# Fitting a minibinder to a MarR-type helix-turn-helix protein

A tryptophan stands out on one helix of the target, an HTH marR-type domain-containing protein from Actinomycetes. It belongs to a nonpolar patch flanked by basic residues, and an 89-residue minibinder lays its fourth helix across this surface.

Target sequence: MQADDEPDHTLCPDVAALEVLTRTLVGIAWDSAHAAPPGVTFPQMRLLLVLQTLGRVPCSHLATALGVNASSVTRLADKLEAHGYLSRGTDAHNRSVVTVEVTAAGQRVVDEVLEVRHTAFRTILDQLPEEKRQSVTAAAHDLVRAAAESSVSPVGAL

Starting binder: MSDRKLMRMILALMIEAFDNQNEKPFEKAMKLVEKLTPKKRKEVRPLVEKYYNQYKGIKKKRKDPEDIKDELKFPKIYFTFFLRSLINE

Predicted complex (target, then binder):
């Protein structure tokens, strides 16, 4: 059949829907990070959120996950350690390797920020009939699995 | 002037304002927002106002100039992300 449709400058409806969804989800994540305590800047809060996911890791791994250089991680970690939200240690198998982890106090800060985010998600989901809520949940799992099985590599968390 | 061209100008002004910590480009960006068609203005004005307010909040509550400079990179990144999404619609 003849392929005389519009040029490919028209975004497919399903890709367009994901773009709109992405704006909503990124907005919720960004807004929730501002629930951090007054002395914690956004880059410091972002570091805590990423570190909580990774657990105890070398500073170099954290720099890679955040997409920033080592000196930036050091400066942010110094600030967070001064707040009592991050602690440094050494690797058990290589004492020249500095590791970092979230402290109990840092975890409480992370939990408060995540609670704001989760409340926003619950508010949105509560607008849906139960069967639609289940369908959305299944679709979200499918998208995450498809992304994980592809060459798409999302940048570190917000 | 088209909405797309106006939005690109707004983006450039907001980036300038964040990079230089200068409020005059924010004022210019707000004037350009009012030249958008009603549909695009309804989407873009809240975005510009939100990120200008975040700029002001950061400037007010942080004392260390290095913390301010480092933190302002993030509203710049997220404003750019959101506005480019609207430009590409």
């Amino acid at each position: 059949m003849q392929a005389d449709d519009e040029p490919d400058h028209t975004l497919c409806p399903d890709v367009a829907a994901l773009e709109v969804l992405t704006r909503t989800l990124v907005g919720i994540a960004w807004d929730s990070a501002h629930a951090a305590p007054p002395g914690v800047t956004f880059p410091q809060m972002r570091l805590l959120l990423v570190l909580q996911t990774l657990g105890r890791v070398p500073c170099s791994h954290l720099a890679t996950a955040l997409g920033v250089n080592a000196s930036s991680v050091t400066r942010l970690a110094d600030k967070l350690e001064a707040h009592g939200y991050l602690s440094r240690g050494t690797d058990a198998h290589n004492r020249s390797v500095v590791t970092v982890e979230v402290t109990a106090a840092g975890q409480r800060v992370v939990d408060e920020v995540l609670e704001v985010r989760h409340t926003a998600f619950r508010t949105i989901l509560d607008q849906l009939p139960e069967e639609k809520r289940q369908s959305v949940t299944a679709a979200a799992h499918d998208l995450v699995r498809a992304a994980a099985e592809s060459s798409v590599s999302p940048v570190g968390a917000l | 002037m088209s909405d797309r061209k106006l939005m690109r100008m707004i983006l450039a002004l907001m980036i300038e304002a964040f990079d230089n910590q200068n409020e005059k480009p924010f004022e210019k960006a707000m004037k350009l927002v009012e030249k958008l068609t009603p549909k695009k203005r309804k989407e873009v004005r809240p975005l510009v106002e939100k990120y200008y307010n975040q700029y002001k909040g950061i400037k007010k509550k942080r004392k260390d100039p290095e913390d301010i400079k480092d933190e302002l990179k993030f509203p710049k990144i997220y404003f750019t992300f959101f506005l480019r999404s609207l430009i590409n619609e």

All structures here, and the direction of every binding change, are computed predictions unconfirmed by measurement. Each step modifies the template, meaning the best design so far.

## 1. Pro75Leu

Binder Pro75, in the fourth helix, rests against target Trp30. With leucine there, predicted affinity rises sharply, and this becomes the template. Leu75 still meets Trp30, while binder Phe81 gains contact with target Arg23. Proline lacks the backbone NH needed for helical hydrogen bonding, so leucine probably steadies the helix while offering the indole a larger nonpolar surface.

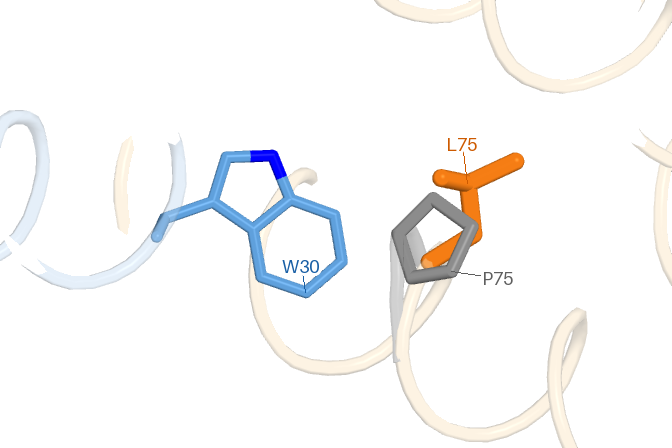
Pro75Leu beside target Trp30, with the old side chain gray, the new one orange and the target blue. Each close-up shows one of several predicted models, with close polar atoms joined by dashes; a bond that most other predictions lack is treated as absent in the text.

## 2. Phe81Ile

Further along that helix, Phe81 covers target Thr22, Arg23 and Val26. The isoleucine variant is predicted to bind much more weakly and is dropped. Ile81 makes no lasting contact, presumably because it lacks the ring's reach.

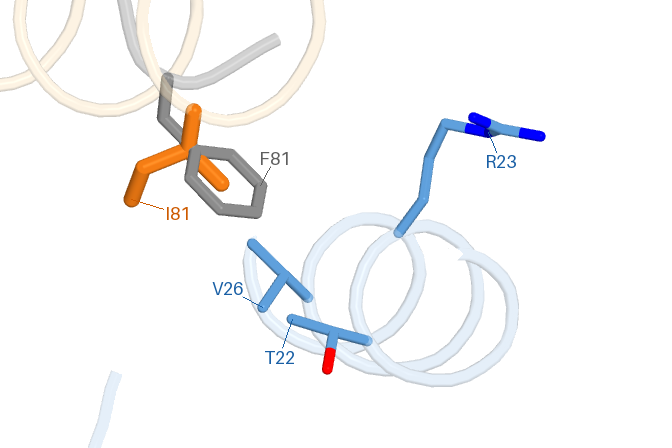
Phe81Ile with target Thr22, Arg23 and Val26.

## 3. Phe26Tyr, Tyr52Phe, Lys61Leu and Phe74Tyr

Binder Phe26, in the second helix, and Tyr52 and Lys61, in the third, have no persistent target partners, whereas Phe74 contacts target Trp30, Phe42, Pro43 and Arg46. Together the substitutions are predicted to stabilize the complex, and all are kept.

Tyr74 leaves Trp30 but stays against Phe42 and Pro43 and hydrogen-bonds to Arg46. Leu61 grazes target Pro38, and the other two remain unengaged. The hydrogen bond may help, but no substitution can be credited alone.

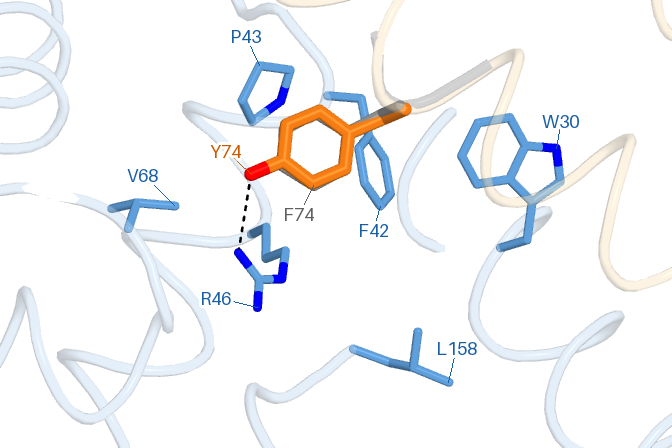
Phe74Tyr among target residues including Trp30, Phe42, Pro43 and Arg46.

## 4. Ile77Met

Ile77 lies in the binder's fourth helix without engaging the target. Methionine leaves predicted affinity about the same, so the template stands. It finds no partner either, which likely explains the indifference.

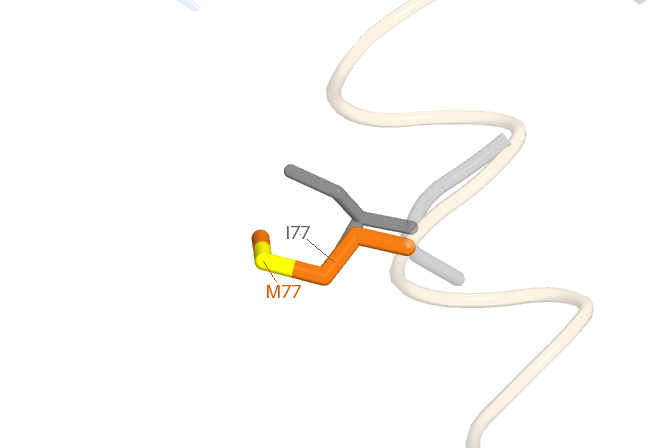
Ile77Met, with no target residue near enough to draw.

## 5. Glu71Lys

Binder Glu71 nestles against target Thr41, Phe42 and Pro43, hydrogen-bonding to the Phe42 backbone. By the model, the lysine variant is far less likely to bind, and it is discarded. It cannot be placed reliably, so its contacts are unknown. Glutamate probably accepts a bond from the backbone NH at the start of a target helix, which lysine's side chain cannot do.

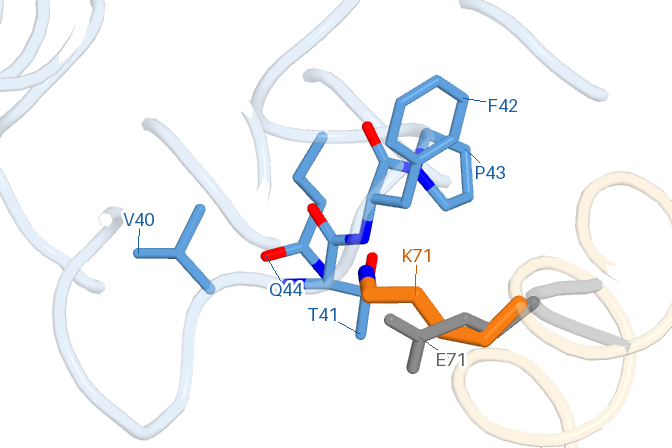
Glu71Lys overlaid on the template's pose, near target Val40 through Gln44.

## 6. Asp64Tyr

Asp64, in the loop before the binder's fourth helix, forms a salt bridge with target Lys79. Predicted affinity falls steeply with tyrosine, so aspartate stays. Tyr64 only brushes the lysine, and binder Asp67 loses contact with target Thr41. Removing the charge pair is the likely cost.

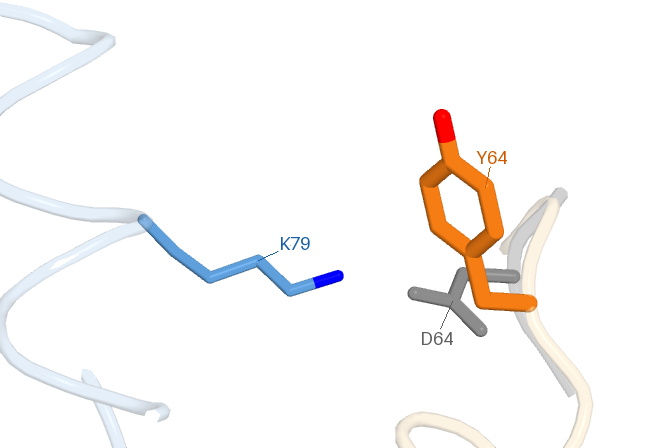
Asp64Tyr beside target Lys79.

## 7. Tyr51Arg

From the binder's third helix, Tyr51 leans on target Trp30 and hydrogen-bonds to it. Arginine is predicted to destabilize the complex and is not kept. Arg51 retains the contact without the bond, and binder Tyr74 loses its bond to target Arg46. A flexible, charged chain may suit this spot less than an aromatic ring.

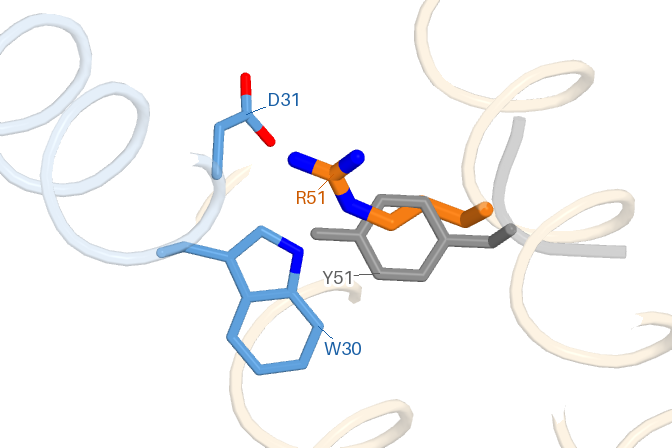
Tyr51Arg with target Trp30 and Asp31.

## 8. Gln54Arg

One turn along, Gln54 also touches and hydrogen-bonds to target Trp30. The arginine variant is predicted to bind about as tightly, leaving the template unchanged. Arg54 lies against target His34 instead, perhaps trading one modest interaction for another.

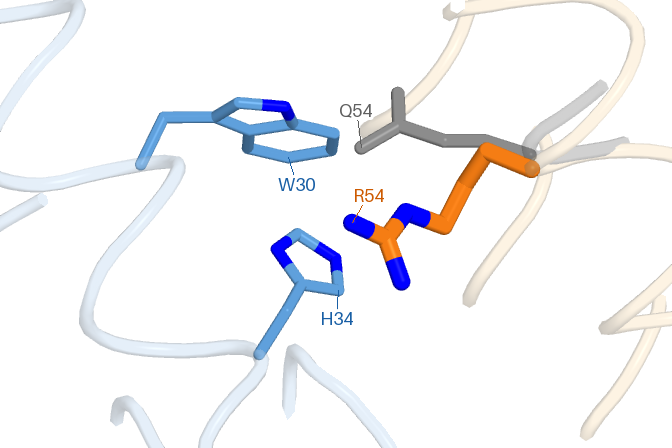
Gln54Arg with target Trp30 and His34.

## 9. Arg8Asn

Arg8, in the binder's first helix, has no regular contact with the target. Predicted affinity holds level with asparagine, which is not adopted. Asn8 is equally unengaged, so this position probably contributes little.

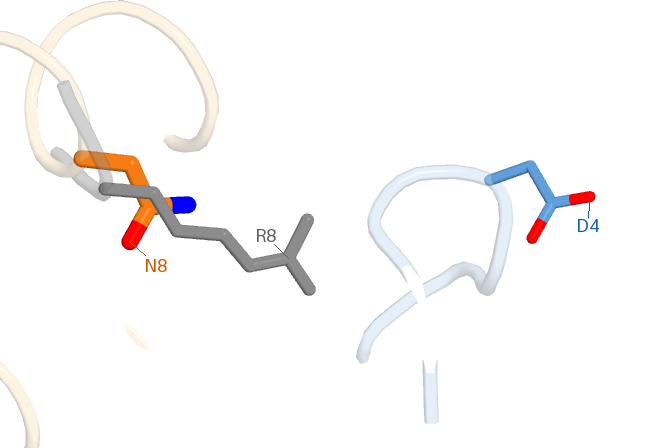
Arg8Asn with target Asp4.

## 10. Glu66Leu

In the current template, Glu66, early in the fourth helix, only skims target Arg75. Leucine makes no clear difference to predicted binding, and glutamate remains. Leu66 settles against Arg75, and binder Arg4 pairs with target Glu6, but these added contacts bring no evident benefit.

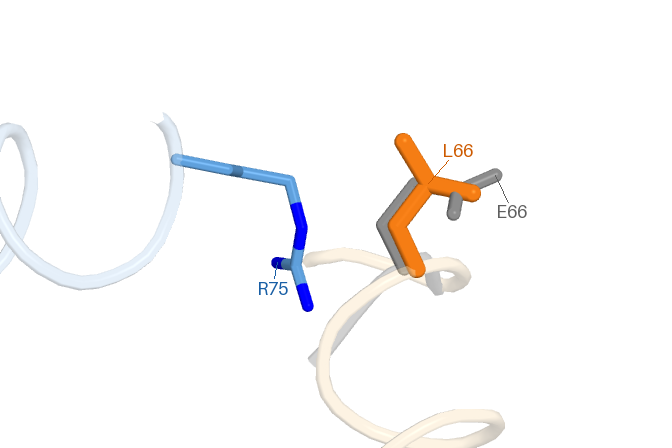
Glu66Leu beside target Arg75.

## 11. Phe81Thr

This step returns to the binder ring covering target Thr22, Arg23 and Val26. The threonine variant is predicted to bind more weakly and is set aside. Like isoleucine, threonine loses the patch, suggesting again that short, branched side chains cannot span the gap. A salt bridge gained between binder Glu66 and target Arg75 may soften the loss.

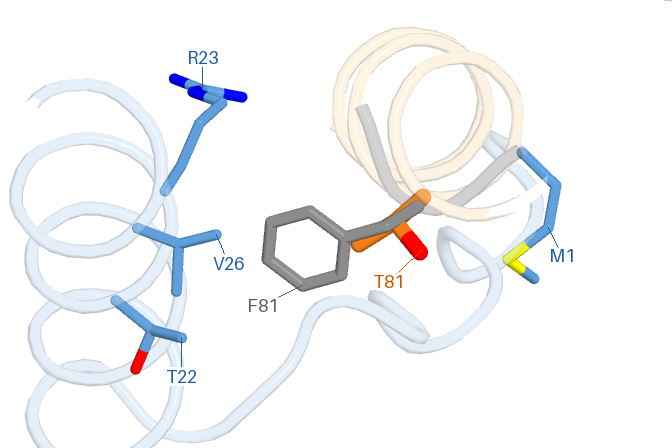
Phe81Thr with target Met1, Thr22, Arg23 and Val26.

## 12. Glu71Gln, Phe81Trp, Phe82Leu and Glu89His

Binder Glu71 holds the target's Phe42 backbone, Phe81 and Phe82 cover the helix around target Arg23 and Val26, and terminal Glu89 pairs with Arg23. The combination is predicted to destabilize the complex greatly, and none of it is kept.

The binder shifts. Gln71 keeps the backbone bond but packs only against target Thr41, while Trp81 preserves its predecessor's contacts. Leu82 loses target Val26 and Gly27, and His89 swaps the salt bridge for glancing contacts. These losses plausibly add up, but their shares cannot be separated.

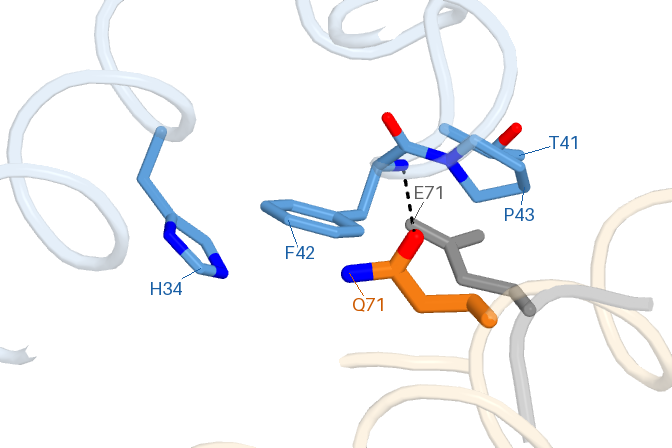
Glu71Gln with target His34, Thr41, Phe42 and Pro43.

## 13. Arg8Lys, Leu61Met, Arg62Val and Asp64Glu

Binder Arg8 is unengaged, and Leu61 grazes target Pro38. In the binder's loop, Arg62 bonds to the target's Val40 backbone and lies against Thr41, while Asp64 pairs with target Lys79. Predicted affinity falls a long way, and the template is retained.

Lys8 and Met61 have no firm partners, Val62 loses the backbone bond, and Glu64 hardly meets Lys79 despite keeping the charge. The loop probably depends on precise geometry, although no single substitution is isolated.

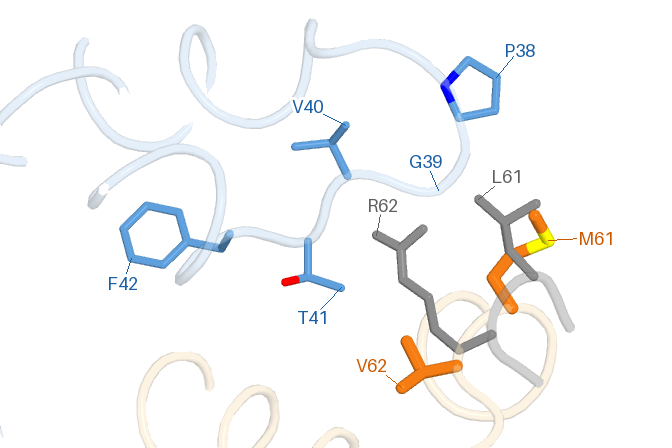
Arg62Val and Leu61Met beside target Pro38 through Phe42.

## 14. Tyr51Phe

This substitution removes the hydroxyl through which binder Tyr51 bonds to target Trp30. The variant is predicted to bind more tightly and becomes the template. Phe51 stays against Trp30, binder Phe82 now joins it, and binder Leu86 reaches target Arg23, although binder Asp70 loses its salt bridge to target Arg75. Arginine and phenylalanine both forfeit the hydrogen bond, with opposite outcomes, so the nonpolar ring seems to be what matters.

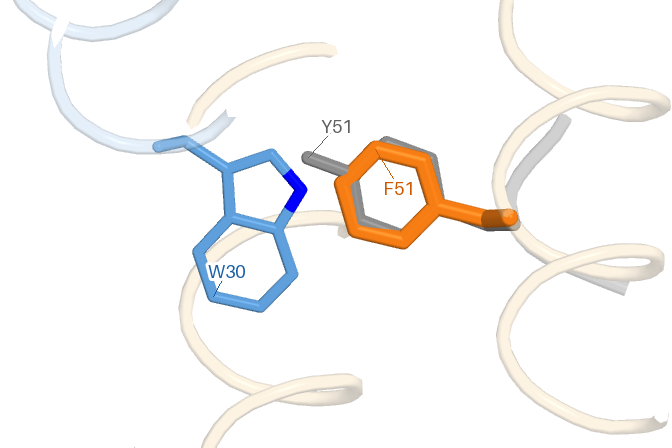
Tyr51Phe beside target Trp30.

## 15. Glu71Asn

Binder Glu71 still spans target Thr41, Phe42 and Pro43. With asparagine, the design is less likely to bind, by the model, so glutamate stays. Asn71 preserves the backbone bond but packs only against Pro43. That bond alone appears insufficient, and glutamate's length, charge or both probably contribute.

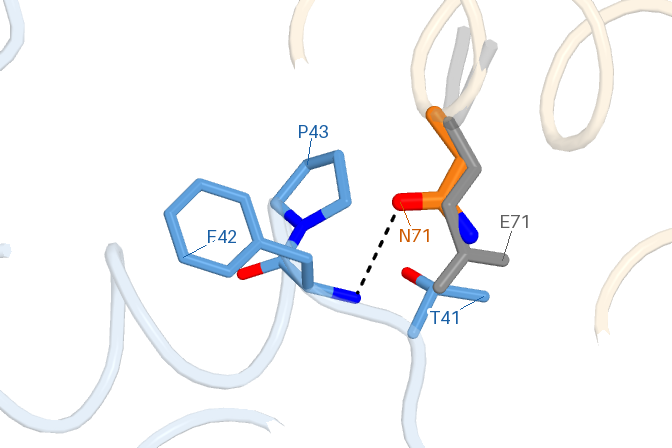
Glu71Asn with target Thr41, Phe42 and Pro43.

## 16. Tyr78Leu

Midway along the binder's fourth helix, Tyr78 contacts target Val26, Trp30, Phe42 and Leu158. Predicted affinity falls with leucine, which is not carried forward. Leu78 reaches only Trp30 and Leu158, and the recent contacts gained by binder Phe82 and Leu86 disappear. The smaller side chain likely underfills this nonpolar patch.

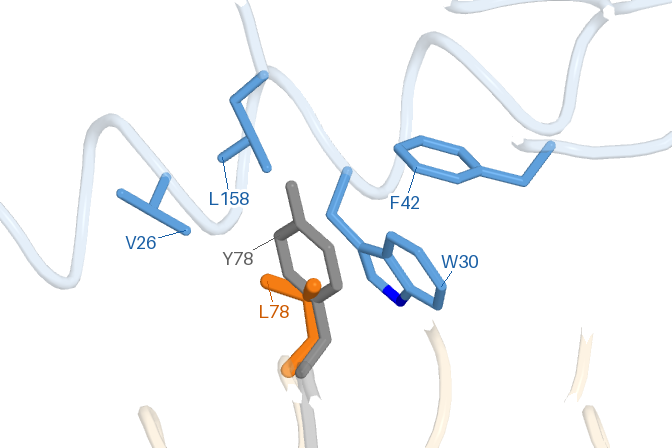
Tyr78Leu among target Val26, Trp30, Phe42 and Leu158.

## What the target wants

The best design comes from step 14 and is predicted to bind far more tightly than the start, with a confidently modelled interface. It carries Phe26Tyr, Tyr51Phe, Tyr52Phe, Lys61Leu, Phe74Tyr and Pro75Leu.

Final binder: MSDRKLMRMILALMIEAFDNQNEKPYEKAMKLVEKLTPKKRKEVRPLVEKFFNQYKGIKKLRKDPEDIKDELKYLKIYFTFFLRSLINE

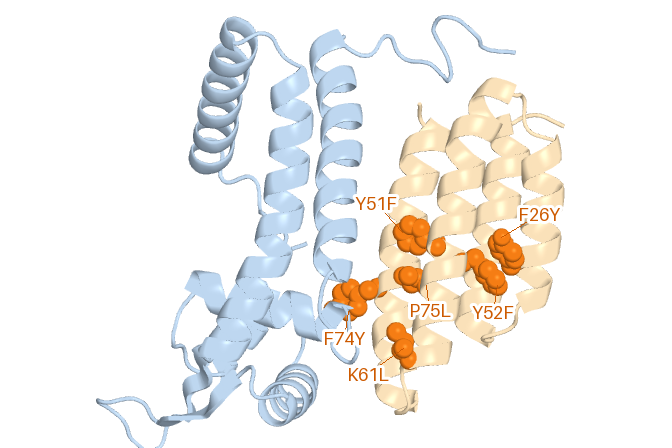
The final complex, with the target pale blue, the binder pale orange and the changed side chains as orange spheres.

The predictions favor nonpolar packing around target Trp30, with phenylalanine at binder position 51, helix-friendly leucine at 75 and a large aromatic at 78. Binder Phe81 and Phe82 extend that cover over target Arg23 and Val26, and Tyr74 bonds to target Arg46, though positions 74 and 82 change only alongside others.

Among polar contacts, they favor binder Glu71 at the target's Phe42 backbone, Asp64 opposite target Lys79 and, less certainly, Arg62 at the target's Val40 backbone. Binder positions 8, 54, 66 and 77 tolerate the substitutions tried singly. The predictions argue against proline at 75, arginine at 51, smaller side chains replacing the rings at 78 or 81, and giving up the acidic residues at 64 or 71.